The target is an antirestriction protein from Pseudomonadota.

Target sequence: MTITKTEVPESSRIKETARLFGYAFPLKIEPTIYHLADDLSQDYHGGYWQFWRLSNLGFYMAPTYPATFEVQAENGYQGTLSTDAFGITCCLYAYSHLSGLAEHYHALRAYVWEHAEAGGIVRAID

Starting minibinder: DRLRRFRRLLLDLEEDPEAADRLAREFLEAARARAEGGSSGSRPPTRDDVAAVLEEFEQYLIAVAEQ

Co-folded model of the target and the binder:
Amino acid sequence: MTITKTEVPESSRIKETARLFGYAFPLKIEPTIYHLADDLSQDYHGGYWQFWRLSNLGFYMAPTYPATFEVQAENGYQGTLSTDAFGITCCLYAYSHLSGLAEHYHALRAYVWEHAEAGGIVRAID
Amino acid sequence: DRLRRFRRLLLDLEEDPEAADRLAREFLEAARARAEGGSSGSRPPTRDDVAAVLEEFEQYLIAVAEQ
């Protein structure tokens, strides 16, 4: 089964993330994702992120700039990921570090197996 | 006034007043941190900067309560 993604429009972001995560999203999850982006790449300097809902009920968010990120993970991974793959990586780290997010982790992980950069993402989070 | 409304919404979600108070402090601390990050480097966040973040958090509480 192919997993597809749909962008969450800005007008729906609060409603959709509240449905998925409750108030934990702005309180803990969103800030953790931004913190991980800062930790994983010196190329990250803030900016606008897109939110994505997956057809398997998963969710992730990704920056829109720059086009690629040089990633240095604590597990020793060093490599280049696209903005999309970088966002997925940050979210997988956040979902694995925070309690209560296992279903979100597994749904996003399933999407990774269909992703063009699956190899890099898997190595970054391993 | 905004903080009072915010705490009231928390009490609707967290019936235990002590749990609601702890959560309110966590949200306030998170709002201050977000406001500091958004204005980093140029100036300290104002009371209005923090209030704007709390307004966003309030919308989350309303959305959760409507589910």

All structures and binding effects here are computed predictions, not experimental results.

The first candidate makes Glu14→Ser, Glu56→Gly and Phe57→Val in the binder, and ranks far worse than the starting design, which remains the baseline. Originally, Glu14 hydrogen-bonds to target Tyr23, Phe57 packs against target Pro26, and Glu56 sits near the like-charged target Glu30. The mutant has no reliable placement on the target. Any relief of repulsion may be outweighed by shrinking the ring and putting flexible glycine in a helix.

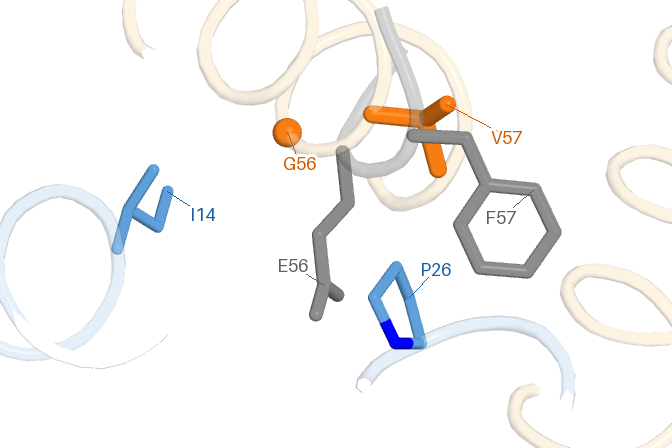
Binder Glu56→Gly and Phe57→Val near target Ile14 and Pro26, with old side chains gray, new ones orange and target residues blue. Here and below, any dashes link polar atoms that lie close in one sampled model; the discussion ignores those that don't recur across predictions.

With Phe27→Glu, Gln59→Asp and Gln67→Asn, the modelled interaction gets much weaker, and the binder's position becomes uncertain. In the baseline, Phe27 lies against target Tyr23 and Leu27, a greasy surface poorly suited to a carboxylate. Both glutamine replacements are also shorter: Gln59 had reached target Ile14, while Gln67 had touched target Arg19 and hydrogen-bonded to the backbone of target Ala18.

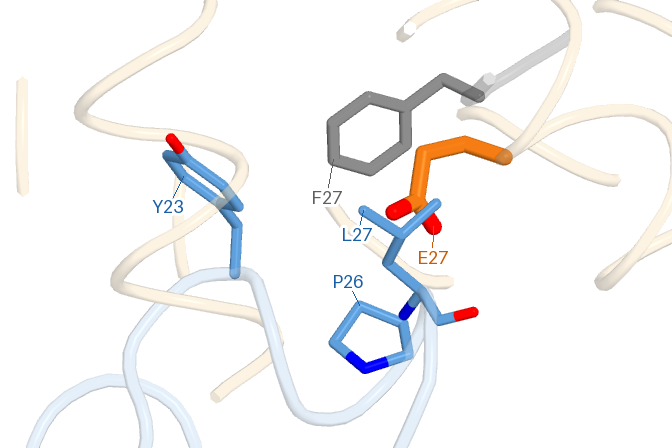
Binder Phe27→Glu beside target Tyr23, Pro26 and Leu27.

Next come Arg34→Tyr, Glu56→Ile and Tyr60→Leu, which rank far worse and give no trustworthy complex. Binder Arg34 had formed a salt bridge with target Glu30 and a hydrogen bond to the backbone of target Pro26, a combination that neutral tyrosine cannot reproduce. Leucine also gives up binder Tyr60's hydrogen bond to target Thr17, so the cause could lie at either site.

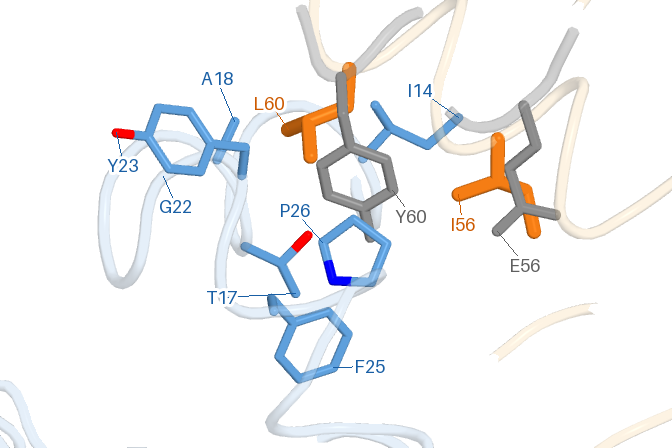
Binder Tyr60→Leu and Glu56→Ile, with target Ile14, Thr17, Ala18, Tyr23 and Pro26 among the residues drawn.

Combining Ala30→Glu, Gly37→Arg and Tyr60→Asn makes the modelled interaction stronger, and this becomes the baseline. Tyr60 had spread across target Ile14, Thr17, Ala18, Phe25 and Pro26. The smaller Asn60 instead hydrogen-bonds to the backbone of target Gly22 and nestles against target Tyr23 and Pro26.

On the binder's second helix, Glu30 rests on target Pro31, where alanine only grazed target Leu27, and Arg37 brushes target Tyr34. Binder Val64 also gains target Ala18, and binder Glu56 no longer crowds the target's Glu30. The binder may simply sit better without the bulky ring, though the credit belongs to the whole set.

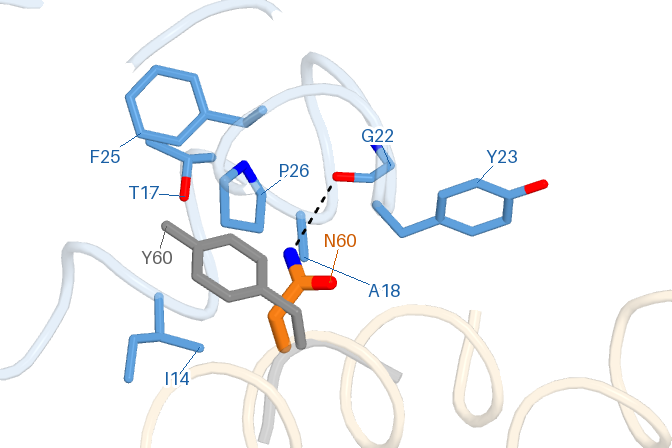
Binder Tyr60→Asn among target residues including Thr17, Gly22, Tyr23 and Pro26.

A candidate carrying Leu13→Tyr, Glu26→Lys and Phe27→Ser ranks far worse. Tyr13 makes fuller contact with target Tyr23 than leucine did, but Ser27 loses the ring's packing, and Lys26 cannot keep the salt bridge to target Lys28. The binder shifts, and its Glu14, Arg34 and Asn60 lose their hydrogen bonds to the target. One added contact apparently cannot offset such widespread losses.

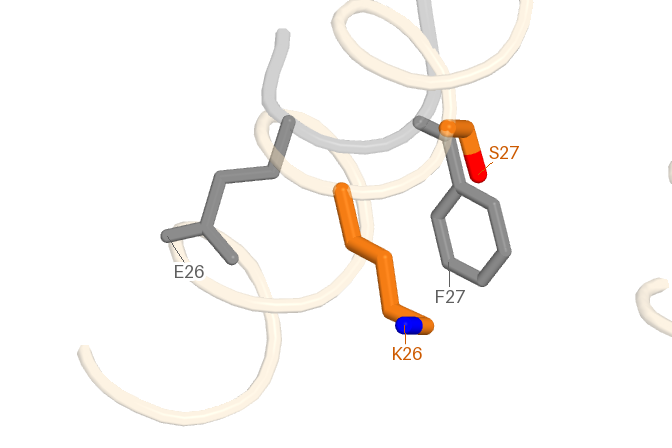
Binder Phe27→Ser and Glu26→Lys in close-up.

Leu23→Phe, Glu56→Met and Leu61→Met leave the modelled interaction much weaker, with no dependable binding position. Both binder leucines had packed against target Tyr23, while Glu56 only skimmed target Ile14. The replacements are all hydrophobic, which suggests that shape matters around the tyrosine as much as greasiness.

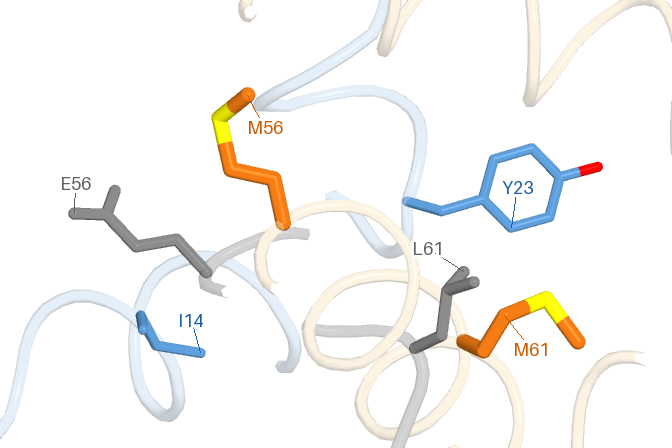
Binder Glu56→Met and Leu61→Met with target Ile14 and Tyr23.

After Leu13→Ala, Arg37→Met and Glu66→Leu, the design ranks far worse. The light touches of binder Leu13 on target Tyr23 and binder Arg37 on target Tyr34 disappear, and Asn60 stops packing against that same Tyr23. Position 66 makes no lasting contact either way. Leu13 may help support the surface around Tyr23, but these small changes do not fully explain the drop.

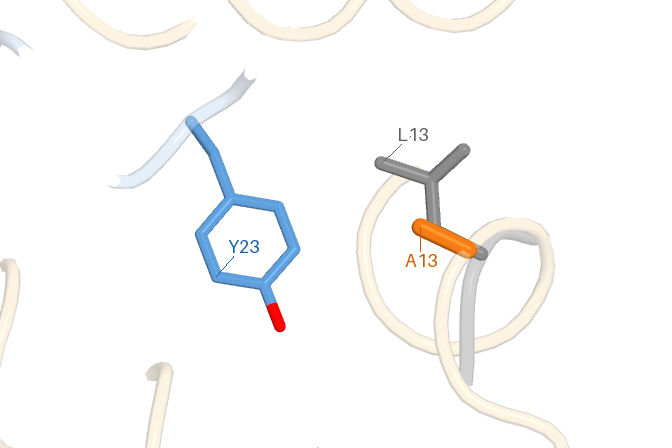
Binder Leu13→Ala next to target Tyr23.

Trying Glu14→Tyr, Phe57→Tyr and Asn60→Leu gives a far worse ranking and an unresolved binding mode. Leucine has no side-chain donor to replace Asn60's bond to the target Gly22 backbone. The mutations also remove the carboxylate that bonded to target Tyr23 and add a hydroxyl to the ring on target Pro26, where there may be little room for it.

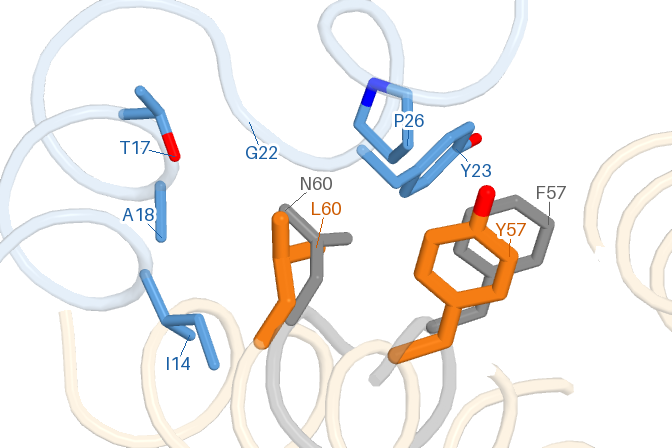
Binder Asn60→Leu and Phe57→Tyr near target Ile14, Gly22, Tyr23 and Pro26.

With Asp1→Ser, Glu56→Lys and Glu66→Asp, the modelled interaction is essentially unchanged, and the baseline stays. Binder positions 1 and 66 have no persistent target contact, and lysine at 56 grazes target Ile14 just as glutamate did. Tolerating a charge reversal suggests that position 56 is now peripheral.

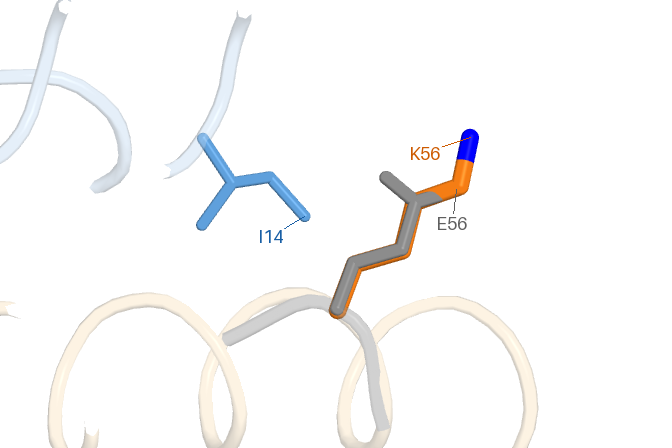
Binder Glu56→Lys beside target Ile14.

Leu13→Asp, Asn60→Arg and Ala63→Leu together rank far worse, and the complex cannot be placed with confidence. Aspartate brings charge to a position bordering target Tyr23, and arginine is probably too long for the niche that asparagine fills by target Gly22. Leucine adds bulk where binder Ala63 just reached target Lys15 and Ala18.

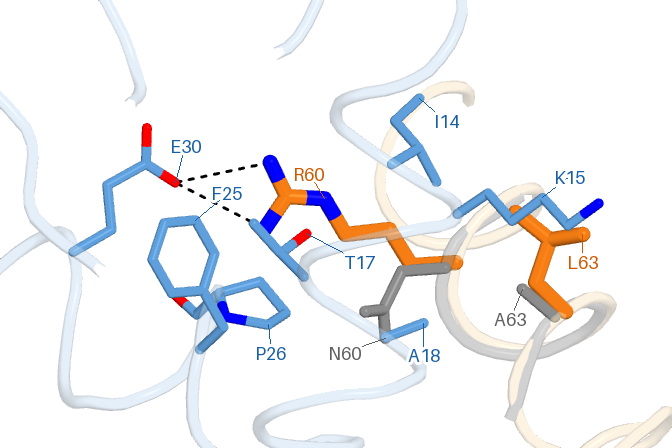
Binder Asn60→Arg and Ala63→Leu, with target Ile14, Lys15, Ala18 and Pro26 among those shown.

The modelled interaction gets weaker with Leu23→Val, Asn60→Ile and Ala63→Leu. Binder Val23 still meets target Tyr23, now joined by binder Leu10. Ile60 keeps contact with target Pro26 but loses the backbone hydrogen bond, and Leu63 touches the target only lightly. Binder Gln59 and Val64 come away from target Ile14 and Ala18, respectively, so the bulkier residues may be propping the third helix off the surface.

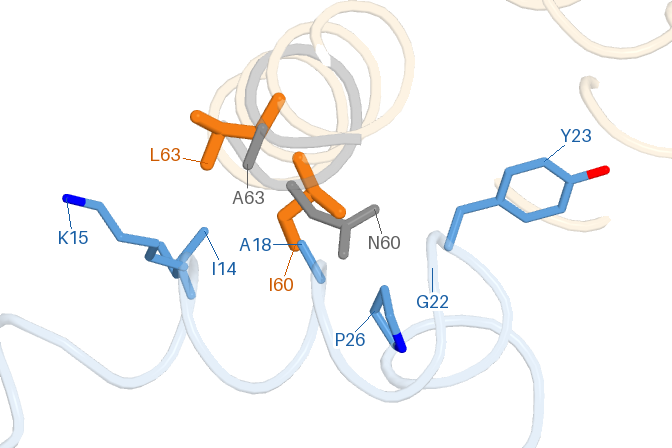
Binder Asn60→Ile and Ala63→Leu facing target Ile14, Lys15, Ala18, Gly22, Tyr23 and Pro26.

Another candidate introduces Glu14→Thr, Glu56→Val and Gln59→Glu. It ranks better and takes over as the baseline. Thr14 gives up the hydrogen bond to target Tyr23, showing that the design can do without it. Val56 still only brushes target Ile14, and Glu59 packs there as glutamine did. The contacts offer no clear reason for the gain.

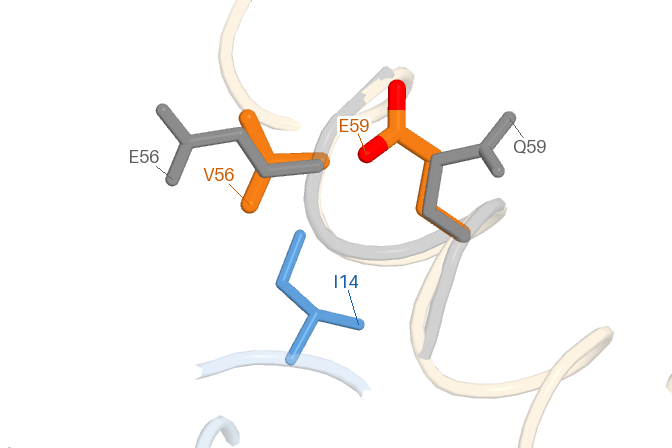
Binder Gln59→Glu and Glu56→Val around target Ile14.

Ala19→Glu, Gly38→Ala and Phe57→Asp make the modelled interaction much weaker, leaving no credible docked arrangement. Binder positions 19 and 38 had no regular contact with the target, so suspicion falls on 57. Aspartate replaces the ring covering target Pro26 with a small charged group, which might also be repelled by target Glu30.

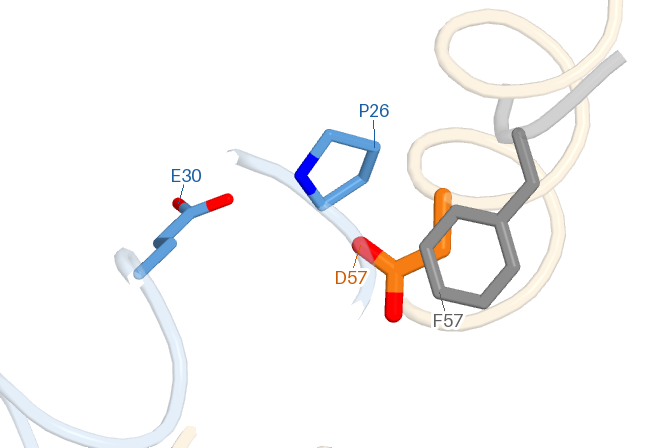
Binder Phe57→Asp with target Pro26 and Glu30.

Changing the second helix with Glu26→Ile, Phe27→Lys and Glu30→Asn produces a far worse ranking, with the binder's placement in doubt. In the baseline, these residues rest on target Leu27, Tyr23 and Pro31. Lysine lacks phenylalanine's flat nonpolar face, and the shorter asparagine may fall short of Pro31.

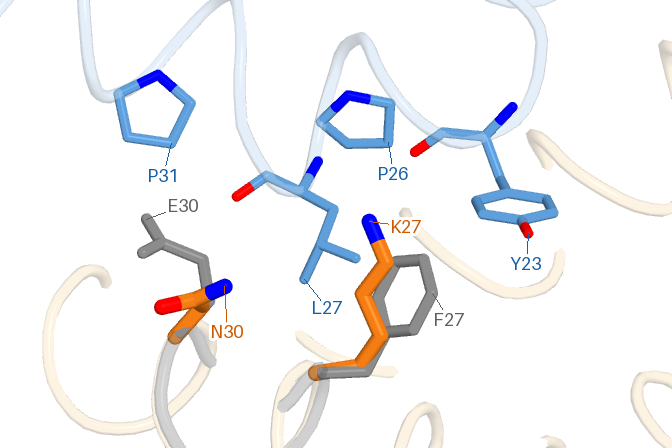
Binder Phe27→Lys and Glu30→Asn alongside target Tyr23, Pro26, Leu27 and Pro31.

For Phe27→Tyr, Glu30→Ile and Phe57→Lys, the modelled interaction is much weaker, and no convincing complex emerges. Tyrosine retains a ring for target Tyr23 and Leu27, but its hydroxyl could be costly to bury. Since lysine also removes the ring on target Pro26 and isoleucine alters the contact with target Pro31, the tyrosine cannot be judged separately.

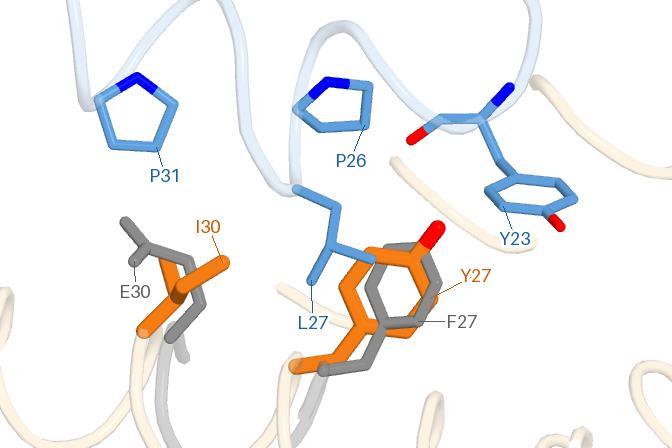
Binder Phe27→Tyr and Glu30→Ile near target Tyr23, Pro26, Leu27 and Pro31.

The candidate with Arg37→Leu, Phe57→Met and Asn60→Gln ranks far worse. Leu37 loses arginine's light contacts with target Tyr34 and Tyr44, and Met57 only skims target Pro26, although binder Phe27 now packs there. Gln60 lies against target Ile14 and Pro26 without bonding to target Gly22. It has the same amide as asparagine, so its extra length probably misplaces the donor.

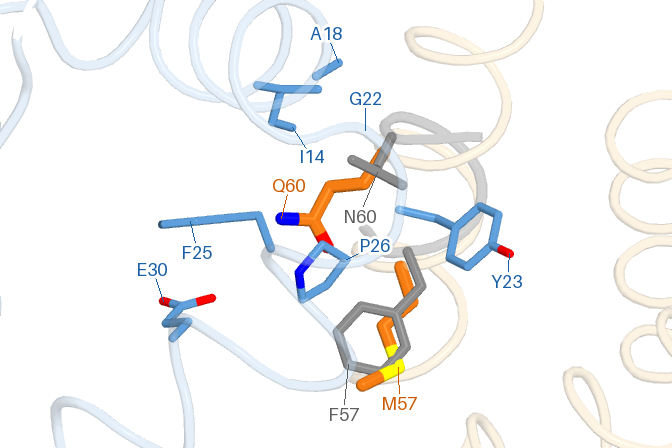
Binder Asn60→Gln and Phe57→Met among target residues including Ile14, Gly22, Tyr23 and Pro26.

The best design overall carries Glu14→Thr, Ala30→Glu, Gly37→Arg, Glu56→Val, Gln59→Glu and Tyr60→Asn. It ranks far better than the start, and its interface is predicted with confidence.

Final sequence: DRLRRFRRLLLDLTEDPEAADRLAREFLEEARARAERGSSGSRPPTRDDVAAVLEVFEENLIAVAEQ

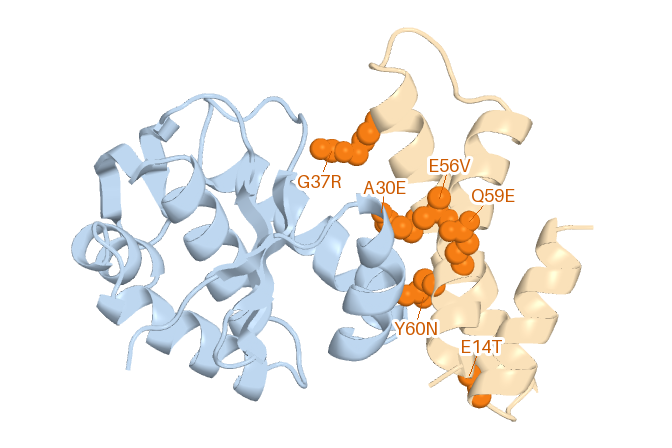
The final complex, with the target pale blue, the binder pale orange and side chains that differ from the start as orange spheres.

The predictions favor a closely fitted nonpolar surface over target Tyr23, Pro26 and Leu27, supplied by binder Leu23, Leu61, Phe27 and Phe57. Every candidate replacing either phenylalanine ranks far worse, though always with other mutations present. At binder position 60, they favor a short amide that can bond to the target Gly22 backbone, over longer or purely hydrophobic side chains.

Around that core, the preferred binder uses positively charged Arg34 for target Glu30 and the Pro26 backbone, and the long side chains of Glu26, Glu30 and Glu59 to reach target Leu27, Pro31 and Ile14, respectively. Compact Val64 covers target Ala18 and Gly22, while Gln67 bonds to the Ala18 backbone. Binder Leu13 and Arg37 look worth keeping despite their light contacts, whereas position 56 accepts varied chemistry. The models argue against putting charge at binder positions 27 or 57, shrinking those rings, or adding bulk at 60 and 63.